# Designing a minibinder against a DUF2794 protein

The target is the DUF2794 domain-containing protein from Rhodospirillum rubrum.

Target sequence: MNKVLRLVDFRRSAQVVHFSRTEINQLLSLYSRQVTKGLWRDYAIDHDDTVARFHVFRHAGEKPLFTVVKRRDAGASAAAQTFSLYAGTHRMRQGEGLLDLIEALEHRMKLVRG

Starting binder: SEEEEDLEWTELIRELNKDEVLALMRVRRVQEAGGSVSEEEKAEAAAEFFRAFAGSPERYIELFKFLLGVQ

Modelled complex:
């Protein structure tokens, strides 16, 4: 069990960037707040060997309203990670703290009065 | 391992629609509130969770285990 599980874990982890459980819960808390307000209706998560993405939509089948991207930095530190916030193709904010991006997004939502 | 559990959590979550997420987050809020939540409120959260995941029984069992730390 441990050998097989460890091999599967290593292979999956080495192949994809993914949100941690804490990060997923923070993103879902954000999503649930906006859905309750009637502003968002759907979300999607994807990931590959370079990034993980969290998309939110006004309606399914439309382009995302916002996307949060997590990228593993290959630079100095093995665990260094960068988060980016996109509206469409425009990068609105980038940083190392997901909560900072969430705060910035919610601030933008207040300006729209949405 | 923690990394494996995080990836499994992400894969479970990525398949959820909005109603499923709301039901999940309601159960999480009830769990976090503990004894300050009435038995009726706990039952309503469970019923909403059941209703949301009726078409995916294996998936809701895995989500329930992760939420409550139950086998």
């Amino acid at each position: 069990m441990n050998k097989v599980l460890r091999l599967v874990d290593f292979r999956r982890s080495a192949q994809v960037v993914h949100f941690s459980r804490t990060e997923i819960n923070q993103l879902l808390s954000l999503y649930s707040r906006q859905v309750t307000k009637g502003l968002w209706r759907d979300y999607a998560i994807d990931h590959d060997d370079t990034v993980a993405r969290f998309h939110v939509f006004r309606h399914a089948g439309e382009k995302p309203l916002f996307t949060v991207v997590k990228r593993r930095d290959a630079g100095a530190s093995a665990a260094a990670q960068t988060f980016s916030l996109y509206a469409g193709t425009h990068r609105m904010r980038q940083g190392e703290g997901l909560l900072d991006l969430i705060e910035a997004l919610e601030h933008r939502m207040k300006l729209v009065r949405g | 391992s923690e990394e494996e559990e995080d990836l499994e959590w992400t894969e479970l979550i990525r398949e959820l629609n909005k109603d499923e997420v709301l039901a999940l987050m309601r159960v999480r809020r009830v769990q976090e509130a503990g004894g300050s939540v009435s038995e009726e409120e706990k039952a309503e959260a469970a019923a909403e969770f059941f209703r949301a995941f009726a078409g995916s029984p294996e998936r809701y069992i895995e989500l329930f285990k992760f939420l409550l730390g139950v086998q």

Every structure and binding outcome here is computed, and none has been measured.

## Helix 1 and its neighbors

Trial 1 changes E to A at position 3 and R to K at position 14, both in binder helix 1. The starting design cannot be placed reliably on the target, so the old contacts are unknown. After these changes, the binder is predicted to hold on more tightly, and it becomes the current lead. Binder K14 rests against target I45, while A3 grazes target S13 and H18. Either change could be responsible.

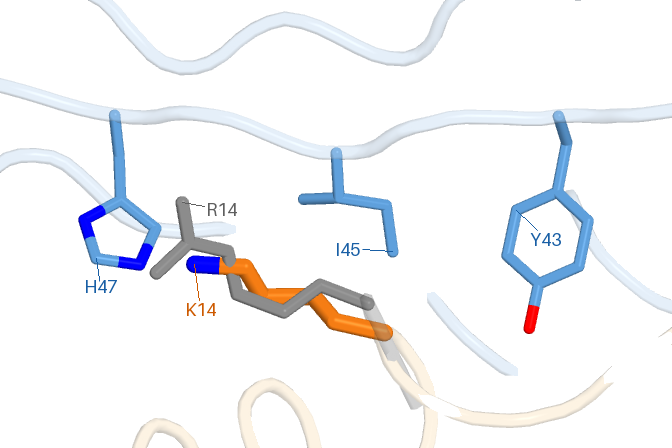
R to K at position 14, with the old side chain gray, the new one orange, and target Y43, I45 and H47 blue. Throughout, dashed lines are the polar contacts of just the one model drawn; a bond that most other predictions lack is treated as absent in the text.

Trial 2 changes W to Y at position 9 and R to M at position 29. Binder W9 lies against target R21 and I24, and R29 skims target S32. With this pair, predicted binding gets better, and both are kept. Y9 retains the old contacts and hydrogen-bonds to target N25, while M29 makes no lasting contact. Tyrosine's hydroxyl may suit this polar edge, though its effect is not isolated.

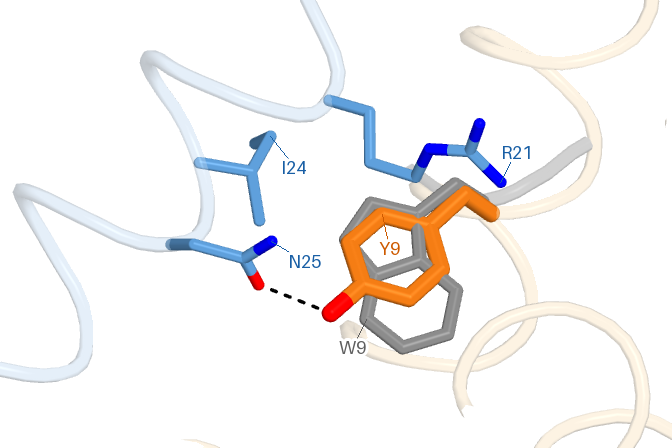
W to Y at position 9, beside target R21, I24 and N25.

Trial 3 changes I to R at position 61 and F to L at position 66, in helix 4. Only F66 has a steady partner, target R21. Relative to the current lead, the modelled interaction is weaker. L66 hardly reaches R21, possibly because it lacks a flat ring to lay against arginine, though R61 could also disturb the binder's fold.

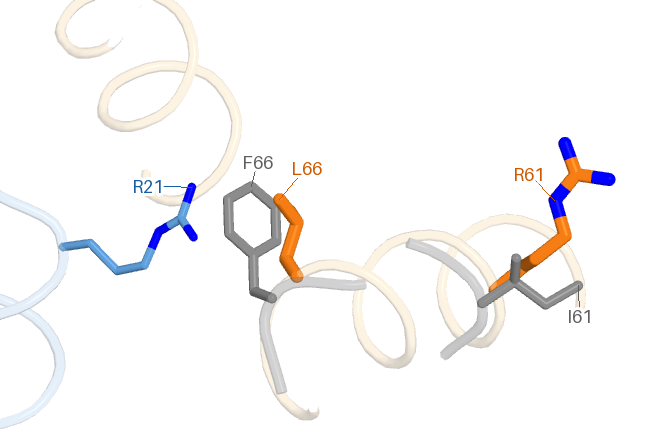
F to L at position 66 and I to R at position 61, with target R21.

Trial 4 changes A to E at position 47, a helix 3 site with no steady target contact. The E47 form is predicted to grip about as tightly and is not kept. Glutamate finds no partner either, which probably explains the indifference.

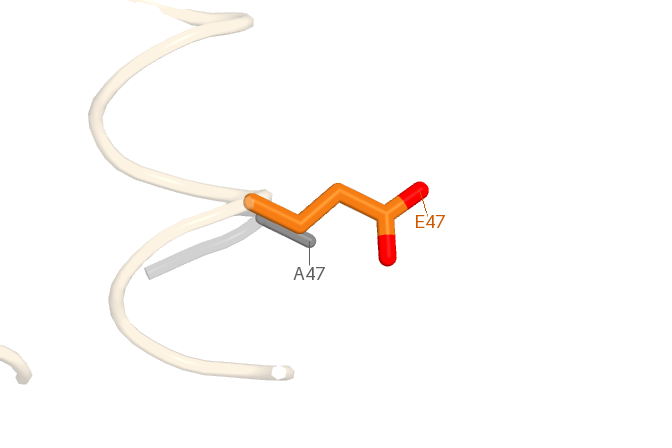
A to E at position 47, with no target residue near enough to draw.

Trial 5 changes A to N at position 3 and V to W at position 21. Binder A3 grazes target S13 and H18, while V21, in helix 2, nestles against target L28, Y31 and Y43. According to the structural model, binding decreases sharply. The binder no longer has a reliable placement. Tryptophan may be too bulky for valine's hydrophobic spot, although N3 could contribute.

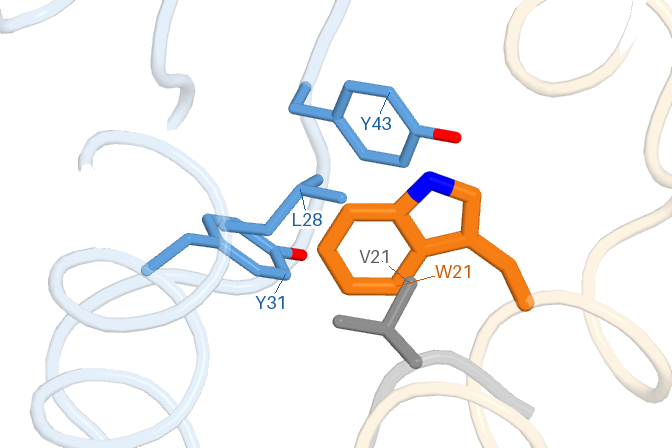
V to W at position 21, among target L28, Y31 and Y43.

## Around target H18, R21 and I45

Trial 6 changes L to Y at position 7 and I to M at position 13. Binder L7 contacts target S13 and H18, while I13 sits against target I24, L28 and Y43. The pair appears to impair binding in the prediction. Y7 reaches further, to target R12, V16 and H47, but M13 loses the packing against Y43 while keeping its backbone hydrogen bond. The wider reach may not make up for a poorer hydrophobic fit.

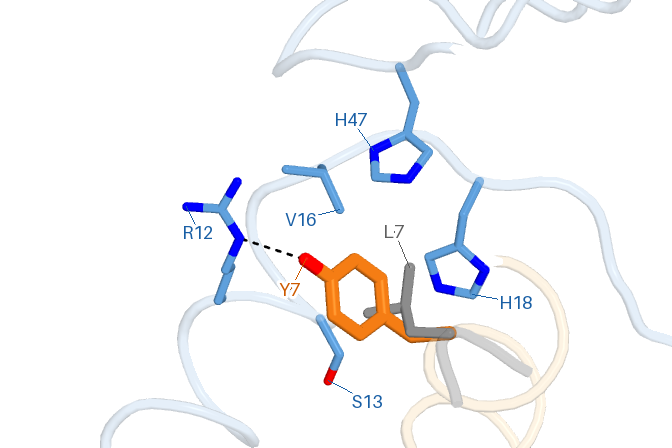
L to Y at position 7, with target R12, S13, V16, H18 and H47.

Trial 7 changes G to A at position 34, a loop site with no regular target partner. After this change, the binder is expected to hold on about as tightly as the current lead, which stays. A34 also remains off the interface, and binder E4 loses contact with target F10 at no apparent cost.

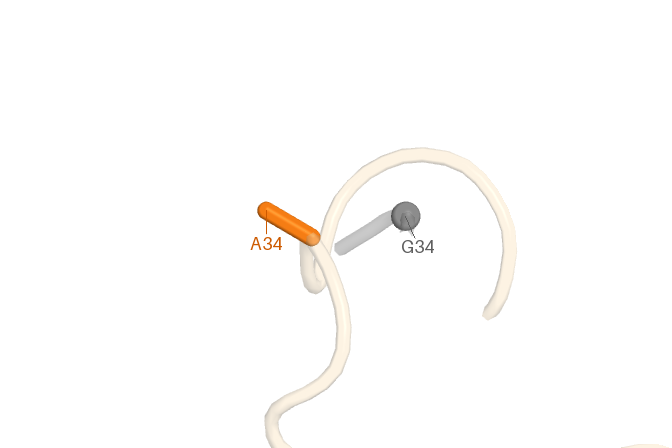
G to A at position 34, with no target residue in drawing range.

Trial 8 changes E to Q at position 4 and Y to E at position 9. Binder E4 leans on target F10, and Y9 on target R21, I24 and N25. When it comes to this pair, predicted binding gets much worse. No trustworthy pose remains, so contacts cannot explain the result. Replacing an aromatic ring with a charge beside hydrophobic I24 is one plausible cause.

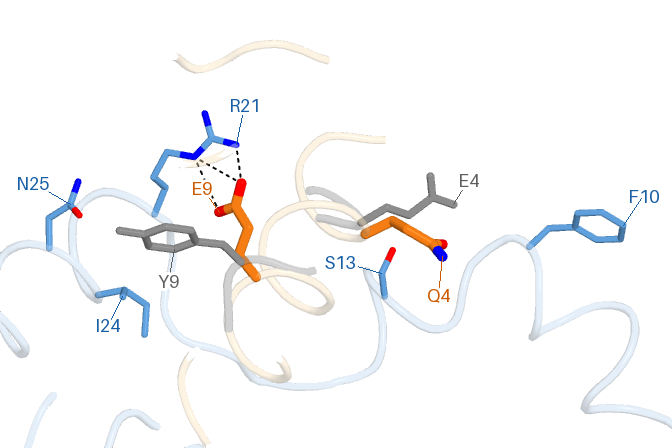
Y to E at position 9 and E to Q at position 4, near target F10, R21, I24 and N25.

Trial 9 changes D to M at position 6, where aspartate contacts target S20 and hydrogen-bonds to target H18 and the R21 backbone. Relative to the current lead, this makes the computed interaction stronger, and M6 carries forward. Methionine lies along all of those residues and reaches target I24, suggesting that nonpolar coverage is worth more here than aspartate's hydrogen bonds. Nearby, binder Y9 gives up its hydrogen bond to target N25, which now bonds with binder R28 and the L67 backbone.

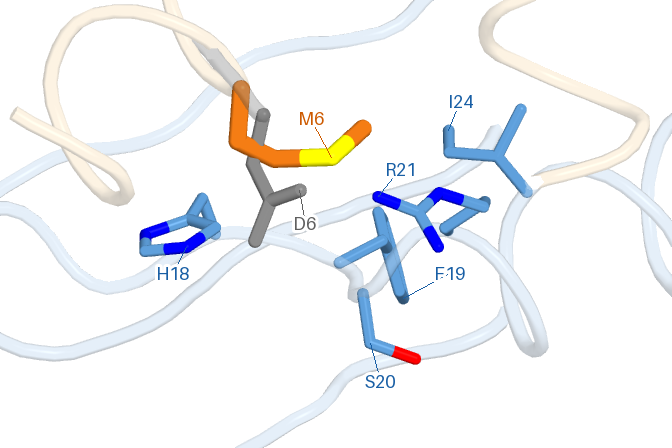
D to M at position 6, alongside target H18, S20, R21 and I24.

Trial 10 changes K to T at position 14, where lysine rests on target I45. The T14 form is predicted to grip far less tightly. Threonine only brushes target Y43 and I45, so it is probably too short to replace the packing of lysine's long carbon chain.

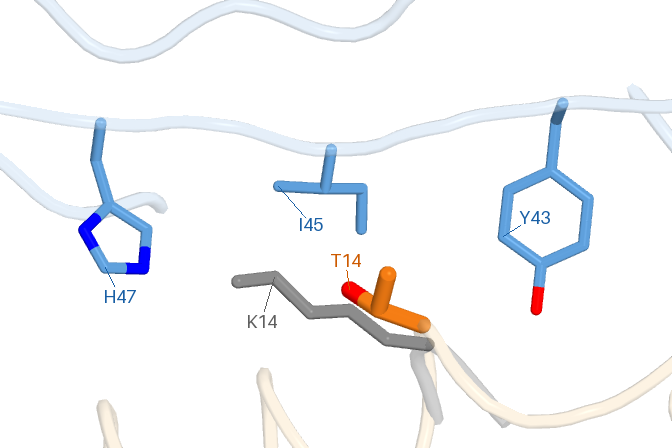
K to T at position 14, facing target Y43, I45 and H47.

Trial 11 changes M to D at position 6 and T to L at position 10. Binder M6 covers target H18, S20, R21 and I24, while T10 just reaches target I45 and H47. According to the model, binding decreases greatly. L10 settles against target I24 and I45, and D6 forms a salt bridge with R21 but loses I24. Given trial 9, losing methionine is the likelier cause.

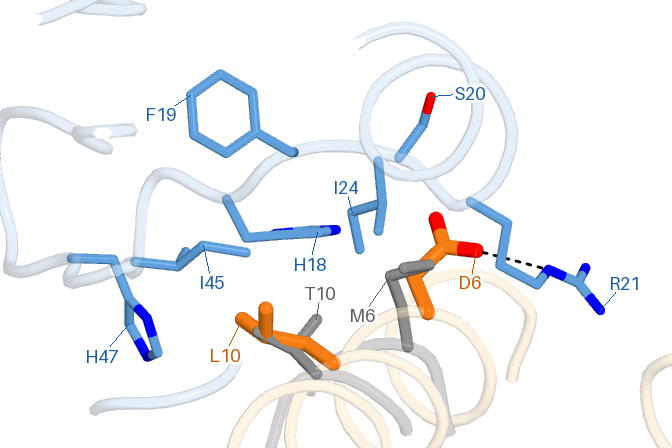
M to D at position 6 and T to L at position 10, with target H18, R21, I24 and I45.

## Along the target helix, from V35 to R21

Trial 12 changes K to Y at position 18, where the helix 2 lysine touches target V35. This appears to impair modelled binding. Tyrosine keeps V35 and adds target Y31, so the contacts do not explain the decline.

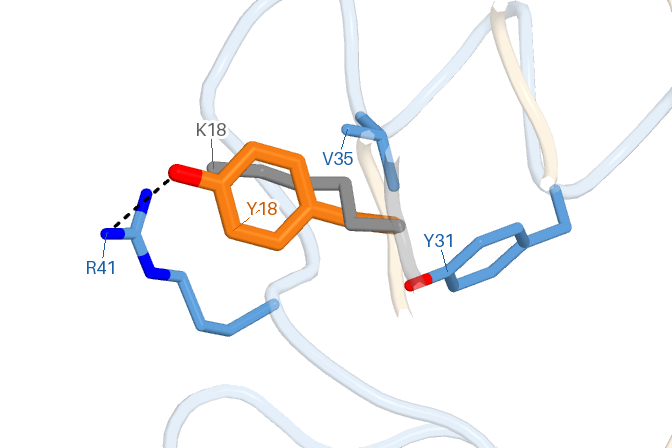
K to Y at position 18, near target Y31, V35 and R41.

Trial 13 changes T to L at position 10 and K to R at position 65. Binder T10 skims target I45 and H47, and K65 has no steady target partner. After these changes, the binder is predicted to hold on more tightly, and it becomes the current lead. L10 fits against target H18 and I24, and binder I13 also meets I24, while R65 stays off the interface. Leucine plausibly completes a hydrophobic patch alongside M6, which trial 11 lacks, though R65 may contribute indirectly.

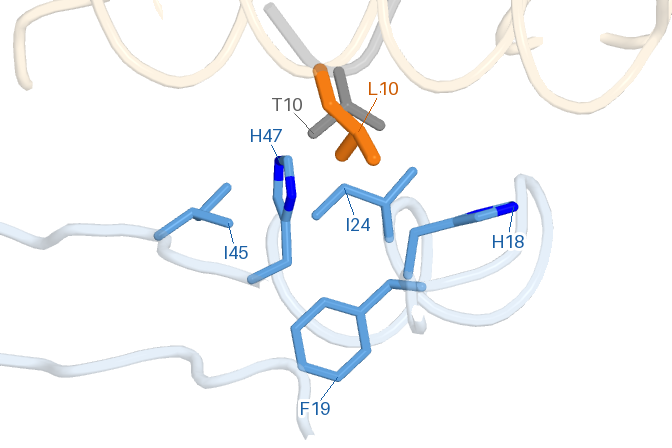
T to L at position 10, among target H18, F19, I24, I45 and H47.

Trial 14 changes R to Y at position 28 and F to L at position 66, whose old side chains contact target N25 and R21, respectively. With these two, predicted binding gets much worse. Y28 still meets N25, but L66 only grazes R21, and binder L7 and L10 come away from target H18. As in trial 3, the missing phenyl ring may matter.

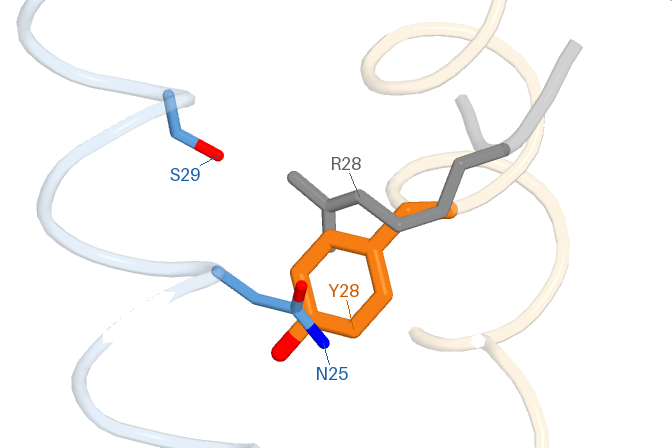
R to Y at position 28, beside target N25 and S29.

Trial 15 changes M to D at position 6 and R to Y at position 28. Binder M6 spans target H18, S20, R21 and I24, and R28 touches target N25. Relative to the current lead, the modelled interaction is weaker. Y28 keeps N25, and D6 makes a hydrogen bond to H18 and a salt bridge with R21. Binder positions 6 and 13 both lose I24, however, again suggesting that polar bonds are a poor trade for this packing.

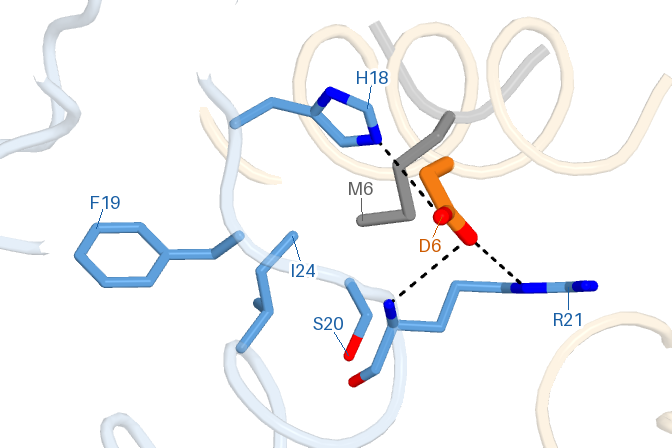
M to D at position 6, with target H18, S20, R21 and I24.

Trial 16 changes Y to N at position 60 and G to E at position 69. Binder Y60, in helix 4, has no lasting target contact, and G69, in the following loop, brushes target R21. This form is predicted to grip far less tightly. Neither new residue engages the target steadily, and binder L67 loses its packing against target N25. The cause may be indirect, such as poorer support for helix 4 or the loss of glycine's flexibility.

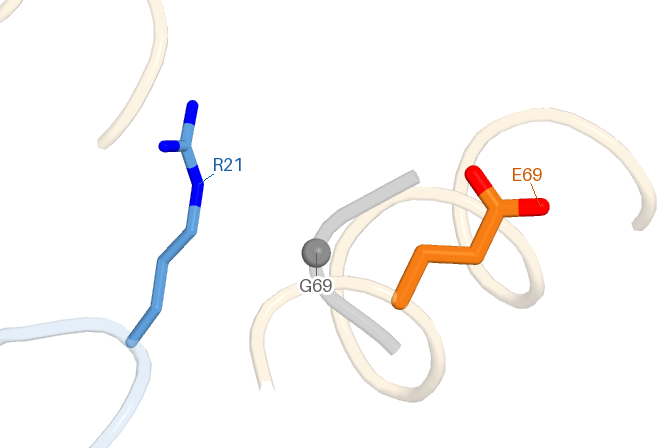
G to E at position 69, near target R21.

Trial 17 changes M to D at position 6 and F to L at position 66. Both old residues lie against target R21, and M6 also covers target H18, S20 and I24. According to the model, binding decreases steeply. D6 and L66 form hydrogen bonds with R21 in place of packing, and binder I13 loses hold of target Y43. Both original side chains may help seat the binder, though their shares cannot be separated here.

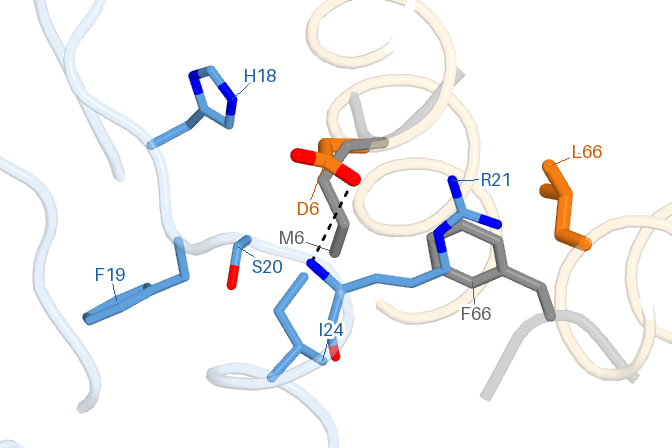
M to D at position 6 and F to L at position 66, around target H18, S20, R21 and I24.

## The whole interface

The best design comes from trial 13 and is predicted to bind far better than the start, with a confidently modelled interface. Its new residues are A3, M6, Y9, L10, K14, M29 and R65.

Final binder: SEAEEMLEYLELIKELNKDEVLALMRVRMVQEAGGSVSEEEKAEAAAEFFRAFAGSPERYIELFRFLLGVQ

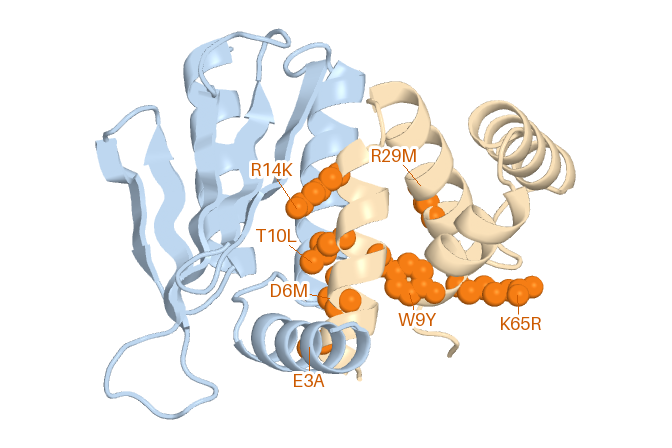
The final complex, with the target pale blue, the binder pale orange, and side chains that differ from the start as orange spheres.

The predictions favor a nonpolar face on binder helix 1, where M6, L7, L10 and I13 together cover target V16, H18, I24, L28 and Y43. They also favor a long side chain at position 14, where lysine lies across target I45 and hydrogen-bonds to target H47. The backbones of binder I13 and L16 hydrogen-bond to target Y43.

In helix 2, the favored design sets aliphatic V21, L22 and M25 against the target helix from L28 to V35, flanked by binder K18 and R28. In helix 4, it places aromatic F66 against target R21 and L67 against target N25.

Single changes predict weaker binding with aspartate at binder position 6, threonine at 14 or tyrosine at 18. Paired changes argue, less certainly, against bulk at 21, an acid at 9, leucine at 66, and replacing Y60 and G69 together. Around target R21 and I24, the predictions favor close nonpolar packing over added hydrogen bonds or salt bridges.